# Design review: a nanobody against a Myxococcales DUF4404 protein

The starting design was a 116-residue nanobody (VHH) set against a mostly helical surface of a DUF4404 family protein from a Myxococcales bacterium. All structures and binding outcomes here were computed, not measured.

Target sequence, possibly one domain of the protein: MPRKRLQEALDALHQQLESTEELGAEDREALVEAIKDIQKALSVSRTAPPSSEGALSRRVYSLIEDLESSHPKVADLLRNVSESLANLGI

Starting binder: EVQLVESGGGLVQAGGSLGLSCSASGLTSPILYRGWYRQAPGKQREFVARIYDVGSTSYADTVKGRFTISRDNAKNTVYLQMNSLKPEDTAVYYCSSLTEELRGYWGQGTLVTVSS

The predicted pose of the binder on its target:
Amino acid sequence: MPRKRLQEALDALHQQLESTEELGAEDREALVEAIKDIQKALSVSRTAPPSSEGALSRRVYSLIEDLESSHPKVADLLRNVSESLANLGI
Amino acid sequence: EVQLVESGGGLVQAGGSLGLSCSASGLTSPILYRGWYRQAPGKQREFVARIYDVGSTSYADTVKGRFTISRDNAKNTVYLQMNSLKPEDTAVYYCSSLTEELRGYWGQGTLVTVSS
């Protein structure tokens, strides 16, 4: 179920982004690259190796901090994505 | 400037198949993903299928195994092949795209009616 929960979290994020006011260019680029890297990781492996060094989870966590004040709804959804990534070890 | 043009909607009998397509024009930014949503009468719009630029796909549980999303990047077109259609699949189907600039675009919708 961890993979399904990640997909559900991403679906919620995408729906919010479709109605969200414009992000700043740096935050936008970082978010797009994170989404691309998450999808790339999902297409390569059905299970992530266990790791205390979940690099994608930490990158998403950095975005949460950057966006909390300006786009709190997006930040909340990214929190769900970060948790799901951590559960997959990525 | 970007326009999404849907085609392929119509009336089909339960158990039948129907293919939808959606062509994009005016595209000036790379696409992050393309997809399909649907809205049945009296219900909220719901996610159906999504295909990312990297090729990964996602489907709603209600359509898994019956619907297939695919694309032709040379034509800027995304497809939804719908098989084993049920009356519950009756809805207006909307094509959507999200660009790498995080701009969302929607088509006007195409009606699919599945008769029993």

Numbering runs sequentially along each chain, without an antibody scheme.

From CDR1, Leu32 rested on target Ile35 and Tyr33 on target His14, while Tyr33 and framework Tyr37 hydrogen-bonded to target Glu18. In CDR2, Arg50 formed a salt bridge with target Asp11; Tyr52, Val54 and Ser56 gathered around target Gln39; and Ser58 bonded to target Gln7. In CDR3, Glu100 paired with target Lys36, and Leu102 lay against target Leu17, Arg28 and Val32.

Each variant was built on the best design so far, called the reference, and compared with it.

## 1. Y52W/L98F/L102I

What Y52W/L98F/L102I produced was weaker predicted binding, with no reliable placement on the target. Binder Tyr52 had hydrogen-bonded to target His14 and Gln39, and tryptophan replaced its hydroxyl-bearing ring with a broader one. Isoleucine reshaped the Leu102 contact, while Leu98 had lacked a steady partner. Any of the swaps could have contributed.

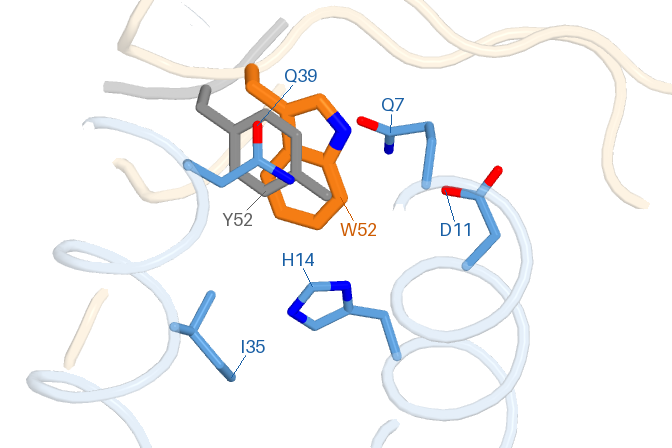
Y52W near target Asp11, His14 and Gln39, with the old side chain in gray, the new one in orange and target residues in blue. The close-ups each come from a single predicted structure, whose polar contacts are dashed; the text goes by what most predictions agree on, which may be fewer bonds.

## 2. L32G/R50K/S56Y

For L32G/R50K/S56Y, predicted binding moved downward, and the binder's position became uncertain. Glycine removed the side chain that had met target Ile35, and tyrosine replaced a small hydrogen-bond partner of target Gln39. Lysine kept the charge of binder Arg50 but lacked its flat guanidinium group, which suits a carboxylate such as target Asp11.

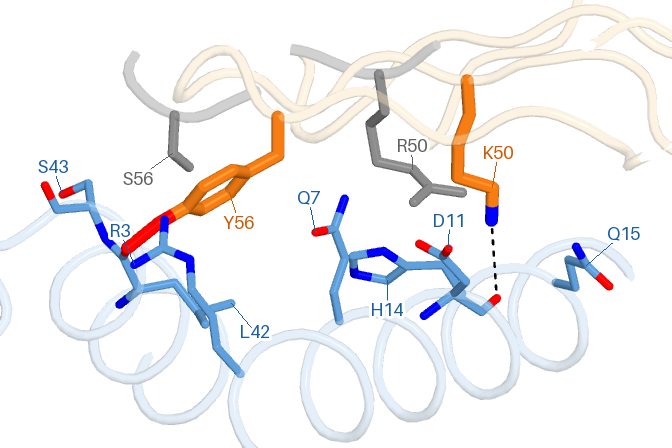
R50K and S56Y with target Asp11, His14, Leu42 and Ser43.

## 3. D53G/S56I/G104A

Incorporating D53G/S56I/G104A was predicted to boost affinity, and this variant became the reference. Binder position 56 traded its hydrogen bond to target Gln39 for packing against Leu42 and Ser43, plausibly a good use of a hydrophobic side chain. Ala104 reached target Glu18, which glycine had not steadily done, and Gly53 only grazed Gln39.

Nearby, binder Tyr52 switched a hydrogen bond from target His14 to Asp11, and the Thr57 backbone bonded to target Gln7. The gain could not be assigned to one swap.

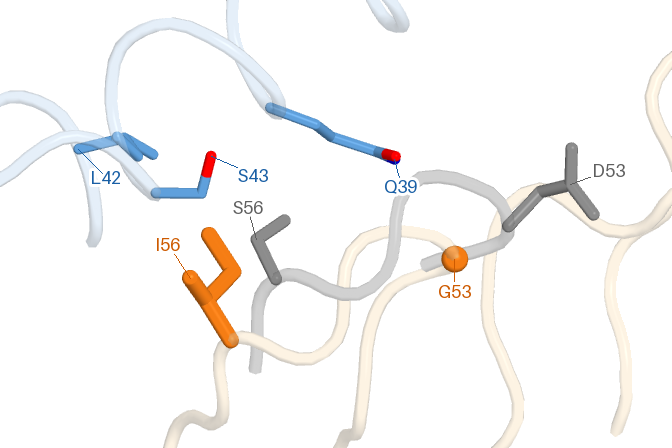
S56I and D53G beside target Gln39, Leu42 and Ser43.

## 4. S58R

S58R rendered the binder far less sticky toward the target in the prediction, leaving no dependable pose. In the reference, binder Ser58 hydrogen-bonded to target Asp11. Arginine offered a complementary charge, but its long side chain probably fitted poorly where a short hydroxyl already reached.

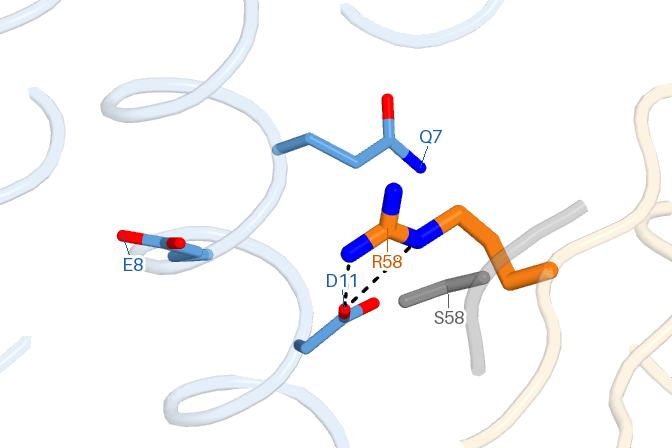
S58R near target Gln7, Glu8 and Asp11.

## 5. G53L/T57V/L102Y

With G53L/T57V/L102Y, computed binding came out much weaker than for the reference, and no convincing complex emerged. Tyrosine brought bulk and a polar group to the binder position that met target Leu17, Arg28 and Val32. Leu53 added bulk near target Gln39. Thr57 had bonded to target Gln7 through its backbone, which valine could in principle still do. The cause remained unresolved.

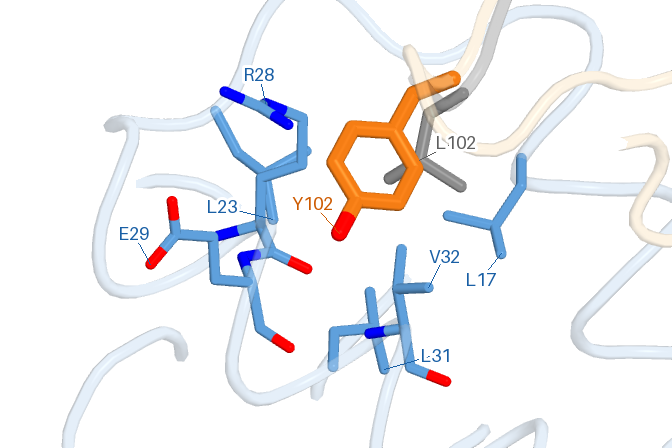
L102Y near target Leu17, Arg28 and Val32, with the variant superimposed on the earlier design's pose.

## 6. L32I/L98F/L102F

Predicted binding by the L32I/L98F/L102F variant trailed that of the reference. Binder Phe102 kept leucine's partners and added target Leu23 and Leu31, while Phe98 settled against target Leu17 and Glu18. However, Ile32 met target His14 and no longer made the backbone bond to Gln39. Binder Glu100 also lost its packing on target Lys36, and Ala104 its packing on Glu18. The wider aromatic coverage may have come at the expense of the surrounding fit.

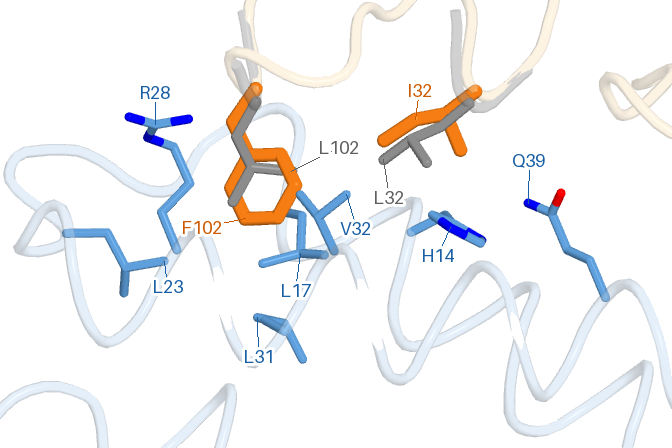
L102F and L32I with target His14, Leu17, Leu23, Leu31 and Gln39.

## 7. L32Y/Y33F/G53A

L32Y/Y33F/G53A produced far weaker predicted binding and no trustworthy pose. Phenylalanine kept the bulk of binder Tyr33 without the hydroxyl that had bonded to target Glu18 and the His14 backbone. Tyrosine enlarged position 32, whose backbone had held target Gln39, and Ala53 added a methyl group near that same glutamine. Their separate effects were unknown.

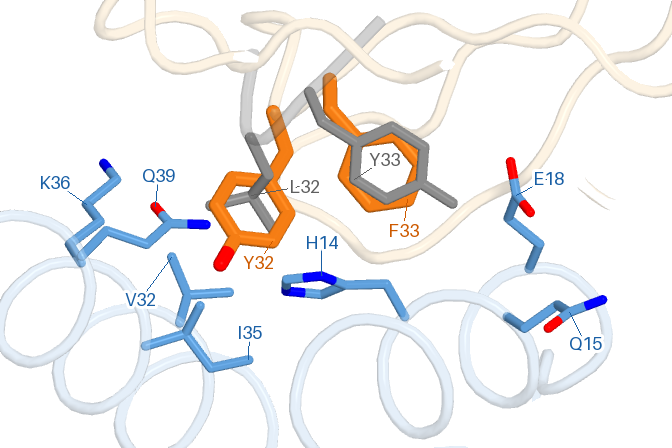
L32Y and Y33F near target His14, Glu18, Ile35 and Gln39.

## 8. V54P/L98F/E100P

Under V54P/L98F/E100P, the direction of predicted binding was downward. Binder Pro54 still lay against target Gln39, and Phe98 covered target His14, Leu17 and Glu18. Pro100, though, gave up glutamate's salt bridge with target Lys36 and only brushed Arg28 and Val32. That lost charge pair was a plausible cost, although the prolines also constrained their loops.

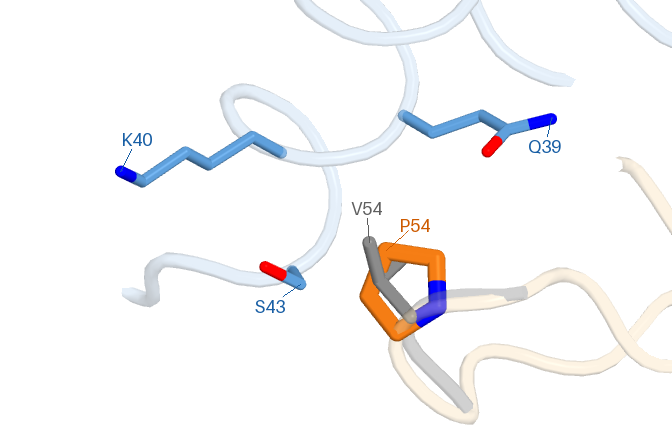
V54P beside target Gln39, Lys40 and Ser43.

## 9. S58H

Incorporating S58H was expected to reduce affinity sharply, and the binder could not be placed with confidence. Histidine can form hydrogen bonds, but its ring probably could not reproduce the close approach of binder Ser58 to target Asp11. As with arginine, a larger polar group was no substitute.

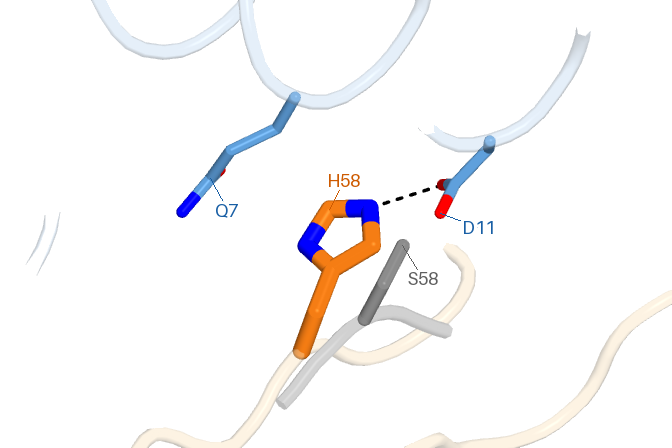
S58H beside target Gln7 and Asp11.

## 10. R50K/Y52F/G53R

R50K/Y52F/G53R left the modelled binder much less sticky, with no settled pose. The swaps altered the Arg50 salt bridge to target Asp11 and removed the Tyr52 hydroxyl that bonded to the same residue. Arg53 also put a long, charged side chain near target Gln39. Disruption around Asp11 was a reasonable explanation, though untested on its own.

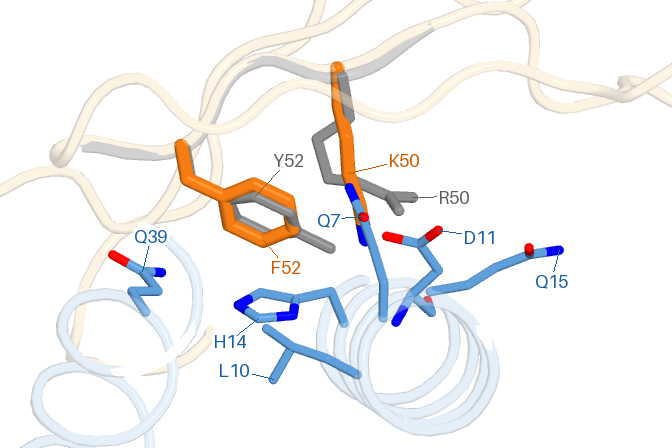
Y52F and R50K near target Asp11, His14 and Gln39, with the variant overlaid on the earlier design's pose.

## 11. L102A

With L102A, predicted binding came out far below that of the reference, and the placement became unreliable. Alanine removed most of the binder side chain that had reached target Leu17, Arg28 and Val32. Because the swap stood alone, it suggested that covering this largely hydrophobic patch was important to the complex.

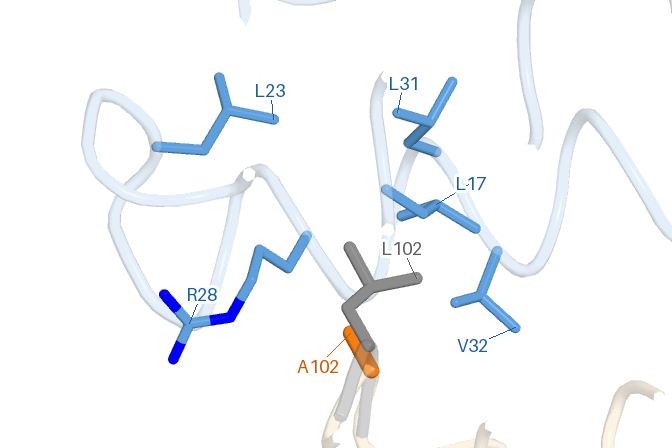
L102A facing target Leu17, Arg28 and Val32.

## 12. S58Y

Computed binding by the S58Y variant fell short of the reference. Binder Tyr58 leaned on target Gln7 and gave up serine's bond to Asp11. Binder Asp61 gained a salt bridge with target Lys4, but Tyr33 and Tyr37 both lost their bonds to target Glu18, suggesting that the binder had shifted to accommodate the ring. Tyrosine cost less than arginine or histidine, so size alone did not explain this position.

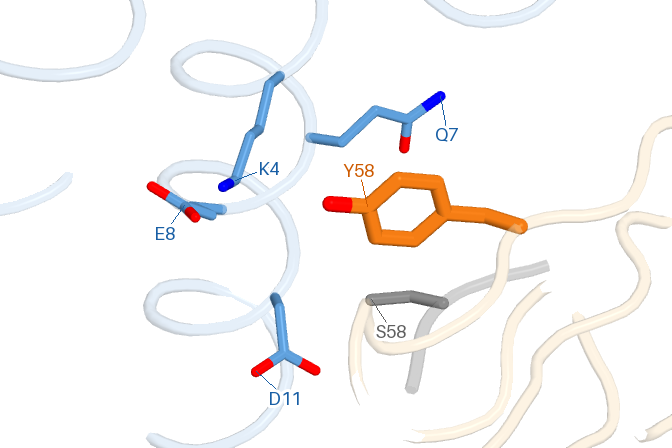
S58Y with target Lys4, Gln7 and Asp11.

## 13. Y52I

What Y52I produced was weaker predicted binding. Binder Tyr52 had spanned target Leu10, His14 and Gln39 while hydrogen-bonding to Asp11; isoleucine kept only the Gln39 contact. The position appeared to need both the reach of the ring and its polar tip, a reading consistent with the earlier variants carrying tryptophan or phenylalanine.

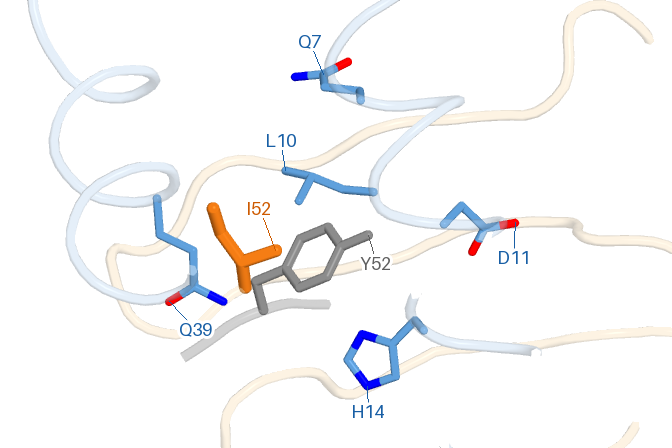
Y52I among target Leu10, Asp11, His14 and Gln39.

## 14. A104K

For A104K, predicted binding went steeply downward, and no credible pose remained. Binder Ala104 had sat against target Glu18, so a positive charge might have seemed suitable. The result suggested instead a close fit that accepted a methyl group more readily than a long, charged chain.

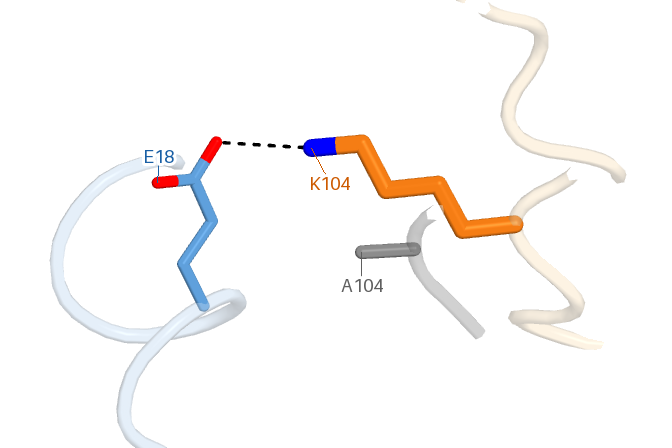
A104K beside target Glu18.

## 15. I31V/G53H/E101K

Incorporating I31V/G53H/E101K was predicted to raise affinity, and this variant became the reference. Binder position 31 still had no steady partner, and His53, like glycine, only skimmed target Gln39. Lys101 placed a positive charge near target Arg28, normally unfavorable, while a similar pairing between binder Lys64 and target Lys4 disappeared. The contacts did not clearly explain the gain.

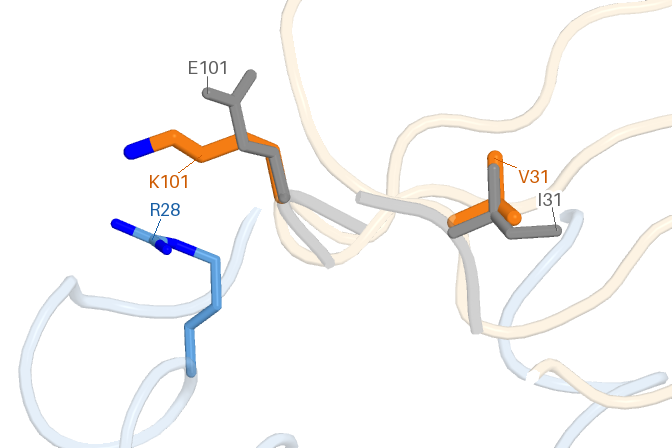
E101K and I31V, with target Arg28.

## 16. L32I/T57S/A104M

L32I/T57S/A104M made the binder far less sticky in the model, and its position was uncertain. Binder Leu32 had rested on target Ile35 and Lys36 and bonded to Gln39 through its backbone; isoleucine moved the side-chain branch closer to that backbone. Ser57 trimmed the residue whose backbone held target Gln7. Methionine lengthened position 104 beside target Glu18, echoing the lysine variant, but could not be singled out.

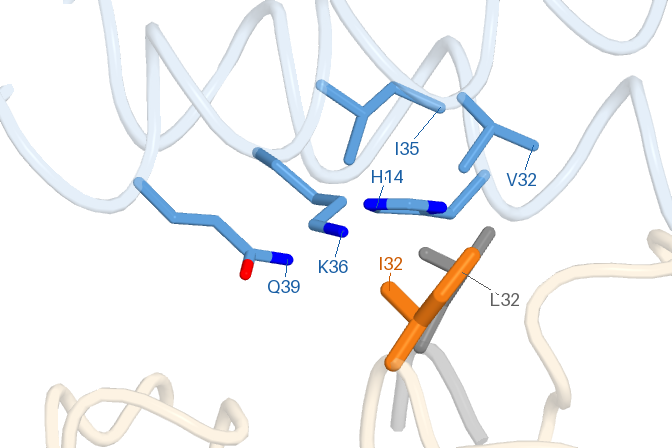
L32I near target Ile35, Lys36 and Gln39.

## 17. Y33S

With Y33S, predicted binding came out far stronger than for the reference, which this variant replaced. Binder Tyr33 had lain across target His14 and Glu18 and hydrogen-bonded to Glu18. Serine gave up those contacts and formed a hydrogen bond to His14.

Binder Arg50 then packed against His14 and gained a salt bridge with Glu18, while Tyr52 added a bond to the target Asp11 backbone. Binder Lys101 no longer sat close to target Arg28. The ring had probably occupied space that Arg50 could use better, a problem phenylalanine would not have relieved.

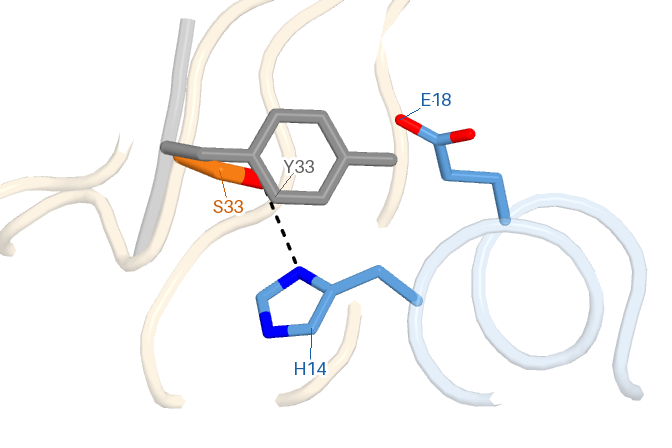
Y33S beside target His14 and Glu18.

## 18. L32Y

Predicted binding by the L32Y variant trailed the reference by a wide margin. Binder Tyr32 still met target Val32 and Lys36 but lost leucine's packing on Ile35 and its backbone bond to Gln39. The backbone bonds from binder His53 and Val54 to Gln39 also vanished, as did the bond from Ser58 to target Gln7. The larger ring appeared to unseat neighboring CDR2.

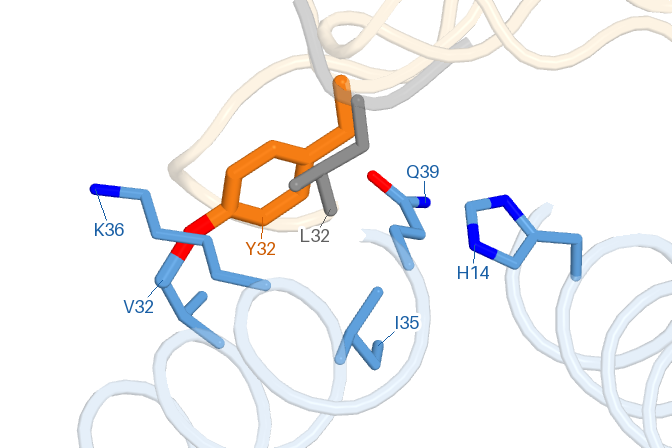
L32Y among target Val32, Ile35, Lys36 and Gln39.

## The best design

Variant 17 was the best overall, carrying I31V/Y33S/D53H/S56I/E101K/G104A relative to the start. Its predicted binding was far stronger than the starting design's, and its interface was modelled with confidence.

Final binder: EVQLVESGGGLVQAGGSLGLSCSASGLTSPVLSRGWYRQAPGKQREFVARIYHVGITSYADTVKGRFTISRDNAKNTVYLQMNSLKPEDTAVYYCSSLTEKLRAYWGQGTLVTVSS

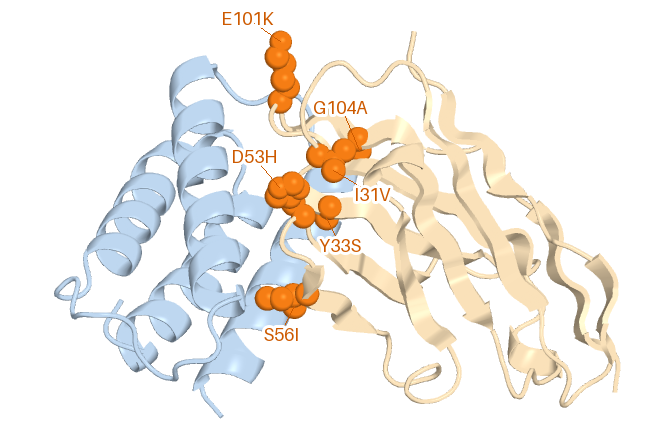
The final complex, with the target in pale blue, the binder in pale orange and side chains that differ from the start as orange spheres.

## What the predictions favored

At the target's polar center of Asp11, His14 and Glu18, the predictions favored binder Arg50 bridging the acids, Tyr52 supplying a ring and hydroxyl, and a small serine at 33. Binder Tyr37 and Ser96 also bonded to Glu18. Position 58 did best as serine, bonding to target Gln7 and Asp11.

On the hydrophobic surfaces, they favored aliphatic binder side chains: Leu32 against target Val32 and Ile35, Leu102 against Leu17, Leu31 and Val32, and Ile56 against Leu42. Target Gln39 was held by the binder backbone at 32, 53 and 54, and target Lys36 paired with binder Glu100. Support for Ile56 and Glu100 came only from combined swaps.

The clearest things to avoid were larger side chains at binder position 58, tyrosine at 32, isoleucine at 52, alanine at 102 and lysine in place of Ala104. Adding a positive charge beside a target acid, as at 58 and 104, was predicted to weaken binding greatly, so fit appeared to matter more than charge alone.